User: The target is small ribosomal subunit protein uS10 from Halobacteriaceae: MTTVLHLTLKSGDRETLDSVVETIKRTVRRKGTELKGPHSDAPTEYRVPLYKQLDGDSTARYDDWQYTVYQRRFELRGREEVGRQVLEWDYPESVRVEATVDRT

The starting design is a 90-residue minibinder: SEAERERRRNNYMFMFGNILISVAEERGEDGPPPPSPELKERLRALMKKYPSPEAREFFIPFLRGLIAQIDDDEERAILEELLAEFEAAQ

Modelled complex:
């Protein structure tokens, strides 16, 4: 039976994201688990309209907030214990971790 | 620098948005989740974790933008309480 863990990491902070990615690479490779990635997907741009509400004023309008989300994907094959450990880490608040597990 | 400040702004916006996305996914919603005590608590925790004046400059306008889009008085009040807490702490 082979387990494949698909990890997706997202962040608006490219530097922190890449630091987390390197930590995953180092740890998983040290434990001897087969690792594919990181795969760098194209960044996603978001636009959010913002208003600043000033006391006593009519609604003040600002430029839309634009922000960028960076994404990296990994596949970890085999050793479920290593995958579970990675999922249980305390990731920085700035990094979102999404996971799916496939079993064969 | 201007570039560094923009990077931090980008990250604060993502962290705030990530909570909204996470709550929407947990509820099976296709858009922004309606305010709830859980959403309020998650946003409060984020705002307390990053108490710097710069983070506040980014969080407050974003929270106000969310509040402005809410039609329901009870739902809006949930986030207005949070905003008031954060503004009073300044």
């Amino acid at each position: 039976m082979t387990t494949v863990l698909h990890l997706t990491l997202k962040s608006g902070d490219r530097e922190t994201l890449d630091s987390v990615v390197e930590t995953i690479k180092r740890t998983v490779r040290r434990k001897g688990t087969e690792l594919k990635g990181p795969h760098s997907d194209a960044p996603t741009e978001y636009r959010v309209p913002l208003y600043k509400q000033l006391d006593g004023d009519s609604t003040a309008r600002y430029d839309d907030w634009q922000y960028t989300v960076y994404q990296r994907r990994f596949e970890l094959r085999g050793r479920e214990e290593v995958g579970r450990q990675v999922l249980e880490w305390d990731y920085p608040e700035s990094v979102r971790v999404e996971a799916t597990v496939d079993r064969t | 620098s201007e570039a560094e400040r923009e990077r931090r702004r980008n990250n604060y916006m993502f962290m705030f948005g990530n909570i909204l996305i996470s709550v929407a996914e947990e509820r099976g919603e296709d858009g922004p989740p309606p305010p709830s005590p859980e959403l309020k608590e998650r946003l409060r925790a984020l705002m307390k974790k990053y108490p710097s004046p710069e983070a506040r400059e980014f969080f407050i306008p974003f929270l106000r933008g969310l509040i402005a889009q809410i039609d329901d008085d009870e739902e809006r009040a949930i986030l207005e309480e949070l905003l008031a807490e954060f503004e009073a702490a300044q």

Where do they meet?

Advisor: Mostly along the target's strands and neighbouring loops. The binder's first helix lies across target Trp65 and Tyr67, the Gly12–Asp13 loop and Arg96. Its second helix reaches target Glu93, and its third meets target Val48 and Leu50. All structures and effects described here are computed, with no binding measurements behind them.

User: Taking that design as the baseline, what does F58V do?

Advisor: Predicted affinity falls. Binder Phe58, in the third helix, only grazes target Trp65, yet with valine the binder has no reliable placement. So light a contact hardly explains the loss, though the ring may also support the binder's own packing.

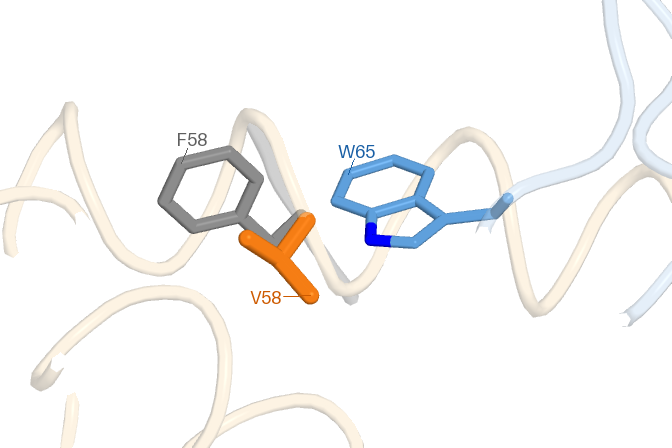
F58V beside target Trp65, with the old side chain gray, the new one orange and target residues blue. Dashes in these pictures mark polar contacts in a single prediction; the text goes by what most predictions agree on, which may be fewer bonds.

User: What about I19V, in the first helix?

Advisor: Predicted affinity is essentially unchanged, so the baseline stays. Neither side chain keeps a steady contact with the target. Binder Met13 picks up packing against target Val48, without evident benefit.

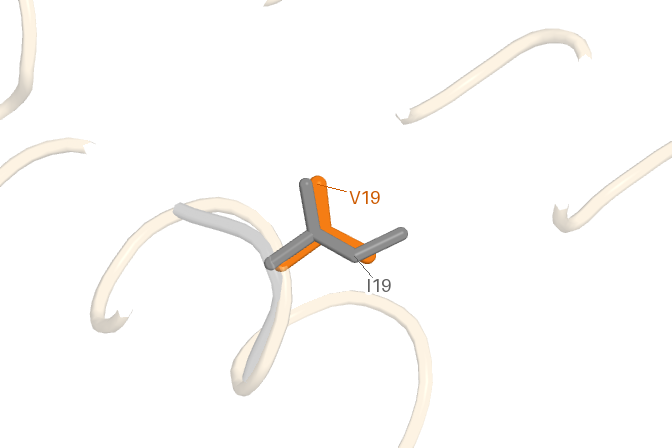
I19V, with the old binder laid onto the new pose and no target residue near enough to draw.

User: How does P61I fare?

Advisor: It brings a predicted loss. Binder Pro61, in the third helix, lightly brushes target Leu50, Tyr51 and Trp65, whereas the variant's position is uncertain. Isoleucine changes both bulk and backbone preference, and either could disturb how this helix sits.

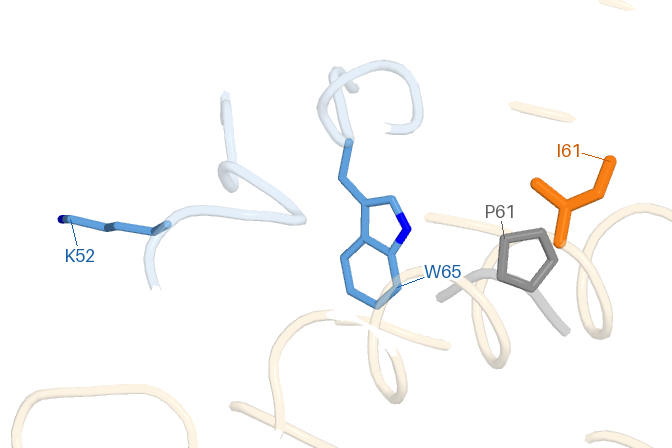
P61I with target Lys52 and Trp65.

User: And N11D?

Advisor: Predicted affinity drops. Binder Asn11, in the first helix, rests against target Gly12 and Asp13, and no dependable pose emerges with aspartate. The two side chains are similar in shape, so repulsion between the new negative charge and target Asp13 is a plausible cause.

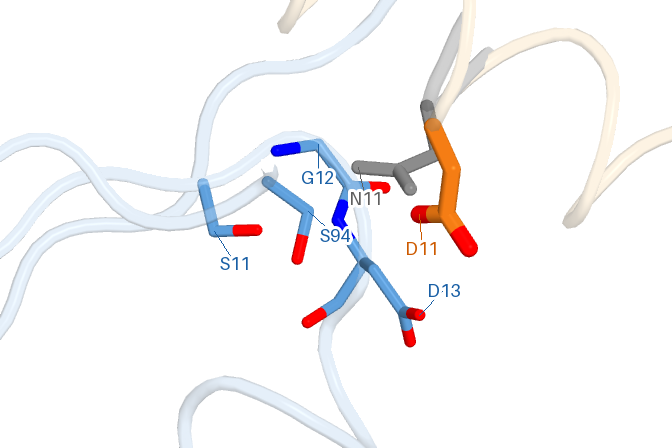
N11D laid onto the earlier design's pose, near target Ser11, Gly12, Asp13 and Ser94.

User: What happens with K49L, in the second helix?

Advisor: The result is a predicted loss. Binder Lys49 lies against target Glu93 and forms a salt bridge with it. Leucine cannot pair with that charge, which may be why the variant has no convincing binding geometry.

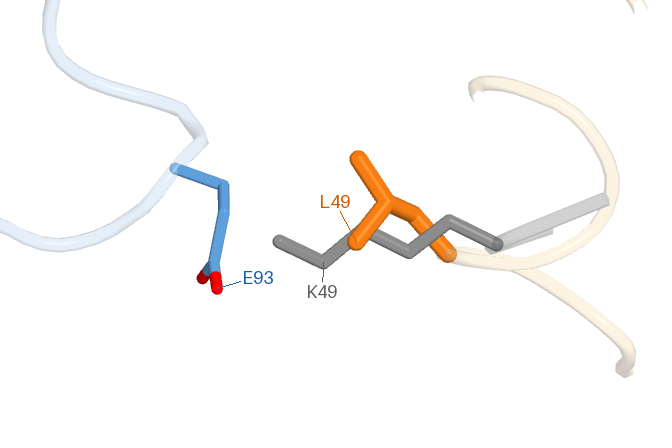
K49L beside target Glu93.

User: What does R9Y do?

Advisor: Predicted affinity falls. Binder Arg9, in the first helix, hydrogen-bonds to the backbone of target Gln66, while the tyrosine variant cannot be placed with confidence. A rigid ring may be unable to reach that backbone as flexible arginine does.

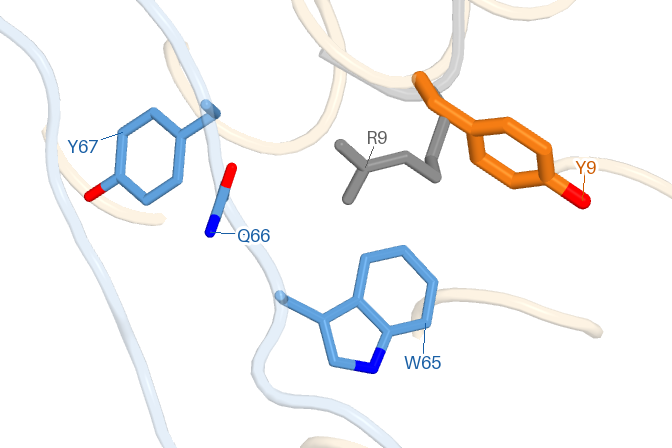
R9Y laid onto the earlier design's pose, with target Trp65, Gln66 and Tyr67.

User: How about G17M+I21Q?

Advisor: This pair gives a predicted gain and becomes the baseline. In the first helix, binder Gly17 scarcely reaches target Tyr67, but methionine packs against it. Likewise, binder Gln21 settles against target Arg96, which isoleucine only skims. Methionine probably fills space beside the aromatic ring, and polar glutamine may suit a charged neighbour. Their separate contributions are unknown.

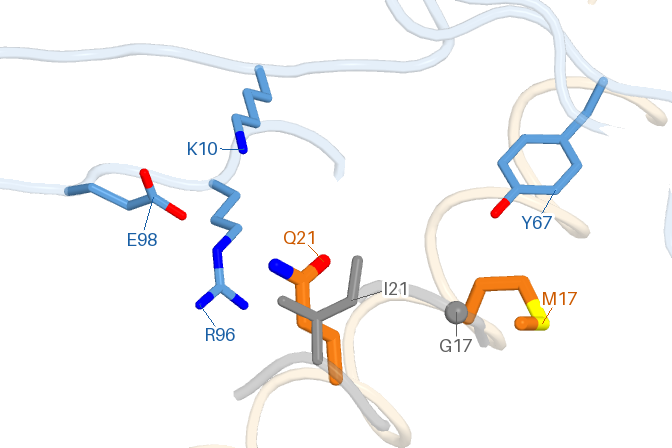
G17M+I21Q with target Lys10, Tyr67, Arg96 and Glu98.

User: What comes of N10H+N11H?

Advisor: Predicted affinity falls sharply. Binder Asn10 hydrogen-bonds to the backbone of target Gly12 and Thr68 and lies against target Tyr67 and Thr68, while binder Asn11 touches target Asp13. With both histidines, no trustworthy pose remains. The larger rings may not fit this close approach of the first helix, though neither mutation can be blamed alone.

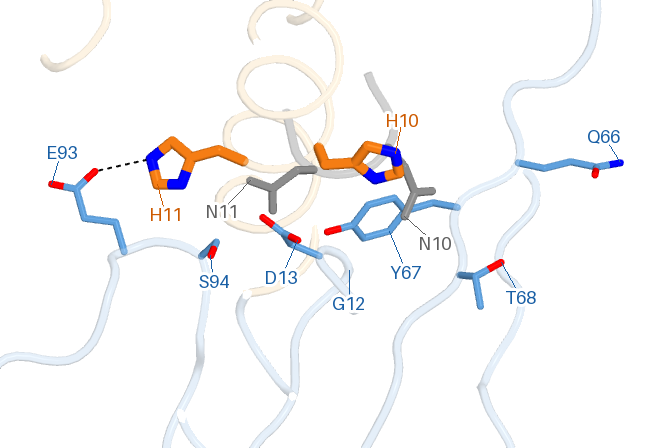
N10H+N11H with nearby target residues, including Gly12, Asp13, Tyr67 and Thr68.

User: And R7A+F14Y?

Advisor: There is a predicted loss. Binder position 7 makes only glancing contact, with target Glu15 as arginine and target Gly12 as alanine. Binder Phe14 nestles among target Lys10, Ser11, Gly12, Tyr67, Val69 and Ser94, and tyrosine keeps all but Ser94.

Elsewhere, binder Asn11 adds contacts with the target's Gly12–Asp13 loop and binder Met17 reaches target Trp65. However, binder Met15 leaves target Glu93, and binder Phe62 leaves target Val48 and Leu50. The added hydroxyl may shift the binder, but R7A could also contribute.

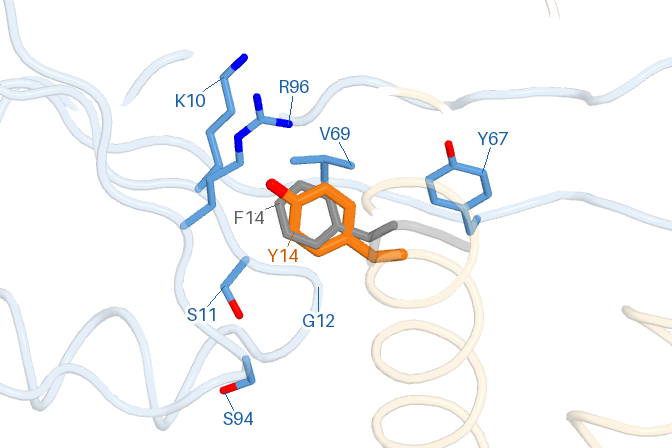
F14Y among target Lys10, Ser11, Gly12, Tyr67, Val69, Ser94 and Arg96.

User: What does N10K do?

Advisor: It causes a large predicted loss. Binder Asn10 bridges the backbone of target Gly12 and Thr68, and the lysine variant finds no reliable orientation. A short amide can both donate and accept hydrogen bonds, whereas lysine is longer and only donates. Together with the histidine variant, this suggests that asparagine's size and geometry matter here.

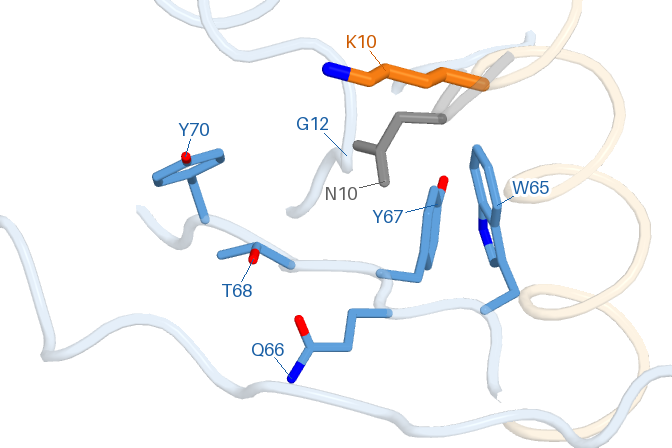
N10K with target Gly12, Trp65, Gln66, Tyr67, Thr68 and Tyr70.

User: How does S22T compare?

Advisor: Predicted affinity rises, and the mutation joins the baseline. Serine and threonine at this first-helix position both hydrogen-bond to target Arg96, so the contacts do not explain the difference. The extra methyl group might hold the hydroxyl in a useful orientation.

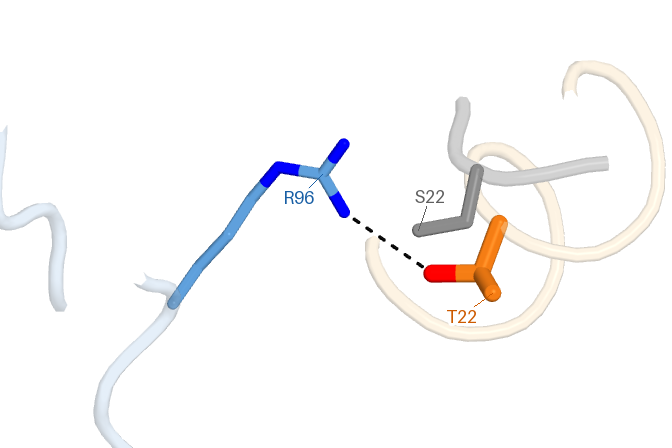
S22T beside target Arg96.

User: What about M13I+G65S?

Advisor: A predicted gain follows, and both mutations carry forward. Binder Ile13 covers target Trp65 and Tyr67, as methionine does. In the third helix, binder Gly65 hardly meets target Leu50 and Tyr51, but serine packs against the former and hydrogen-bonds to the backbone of the latter. Binder Ala68 also gains contact with target Tyr51 and a backbone hydrogen bond to target Thr59. Closer seating of the third helix may help, although the pair's effects cannot be separated.

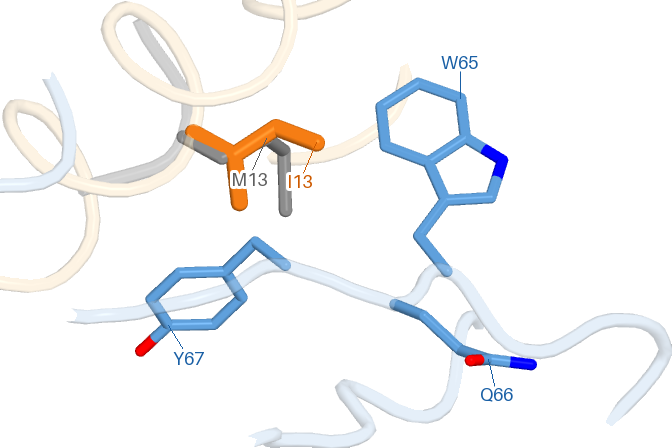
M13I with target Trp65, Gln66 and Tyr67.

User: What is the effect of N11M?

Advisor: Predicted affinity falls steeply. Binder Met11 keeps asparagine's contact with target Asp13 and adds target Ser94, but binder Ala68 loses its packing against target Lys52 and its backbone hydrogen bond to target Thr59. The longer, nonpolar side chain may suit this polar spot poorly and tilt the binder, so an added local contact can come at a distant cost.

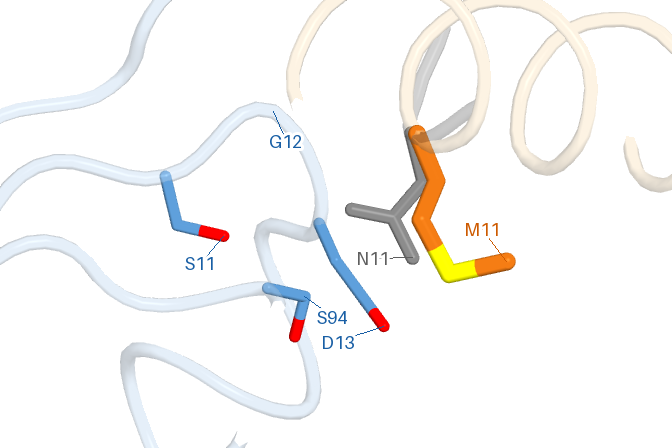
N11M with target Ser11, Gly12, Asp13 and Ser94.

User: And F62L, in the third helix?

Advisor: It yields a predicted gain and enters the baseline. Binder Phe62 touches target Val48, Leu50 and Trp65, while leucine retains only Trp65. Binder Arg7 meanwhile gains packing against target Asp13. The local contacts alone do not account for the gain, but a smaller side chain may let the helices settle more comfortably.

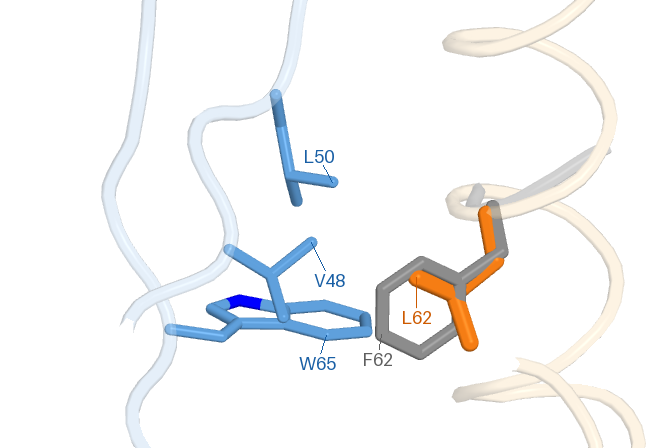
F62L with target Val48, Leu50 and Trp65.

User: What does K48R do?

Advisor: Predicted affinity holds about level, and the baseline keeps lysine. This second-helix position stays positively charged, and neither residue consistently touches the target.

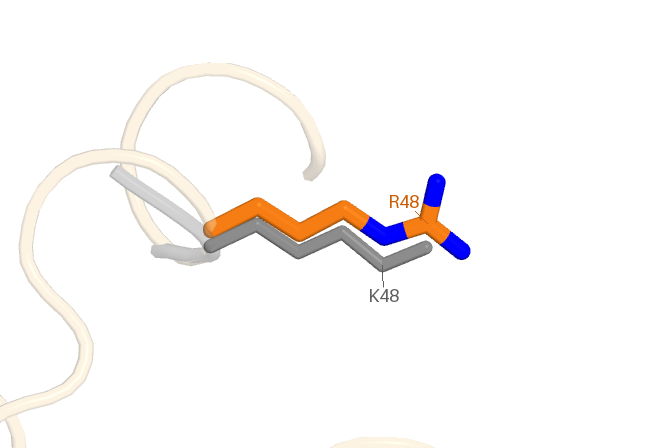
K48R, with no target residue close enough to draw.

User: How does F58V+D73P fare?

Advisor: There is no clear predicted change, so neither mutation is kept. Binder Phe58 now packs against target Trp65, and valine does too. Binder position 73, in the fourth helix, has no stable target contact either way. Binder Asn11 gains target Gly12, while binder Arg7 loses its packing against target Asp13 and binder Arg9 its hydrogen bond to target Gln66. Since F58V alone is a predicted loss in the starting design, its tolerance here may reflect the intervening mutations or D73P.

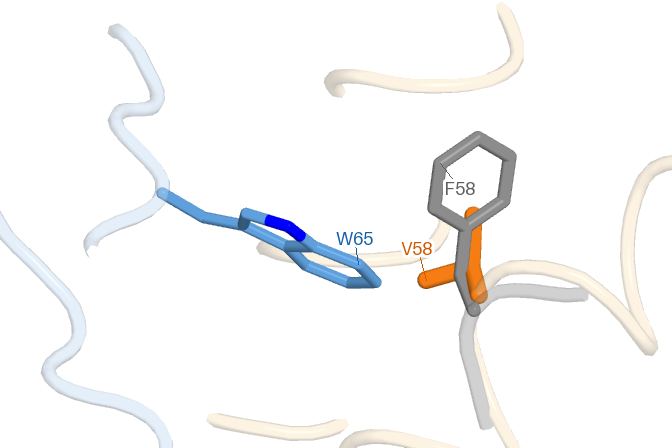
F58V beside target Trp65.

User: Which design is best overall?

Advisor: The one carrying M13I+G17M+I21Q+S22T+F62L+G65S, which shows a large predicted gain over the start and a confidently modelled interface.

Its sequence is: SEAERERRRNNYIFMFMNILQTVAEERGEDGPPPPSPELKERLRALMKKYPSPEAREFFIPLLRSLIAQIDDDEERAILEELLAEFEAAQ

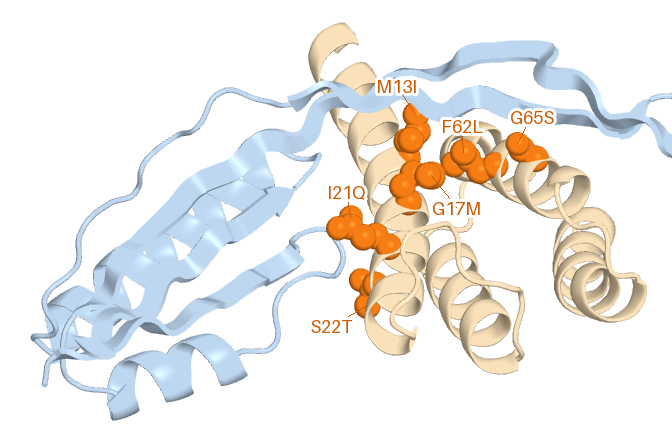
The whole final complex, with the target pale blue, the binder pale orange and side chains that differ from the start as orange spheres.

User: What does this target want from a binder?

Advisor: The predictions favor a first helix that combines compact polar residues with hydrophobic packing. Binder Asn10 bonds to the backbone of target Gly12 and Thr68, and binder Asn11 offers a small, neutral neighbour to target Asp13. Binder Ile13, Phe14 and Met17 gather around target Tyr67. Target Arg96 takes polar partners in binder Asn18, Gln21, Thr22 and Glu25. Binder Arg7 pairs with target Asp13 and Glu15, and binder Arg9 reaches the backbone of target Gln66.

In the third helix, they favor nonpolar binder Phe58, Pro61 and Leu62 around target Trp65, with small binder Ser65 and Ala68 beside target Tyr51.

They weigh most heavily against larger side chains at binder positions 10 and 11. They also disfavor aspartate at 11, tyrosine at 9, leucine in place of Lys49, isoleucine at 61 and the R7A+F14Y pair, while valine at 58 appears to depend on the rest of the binder.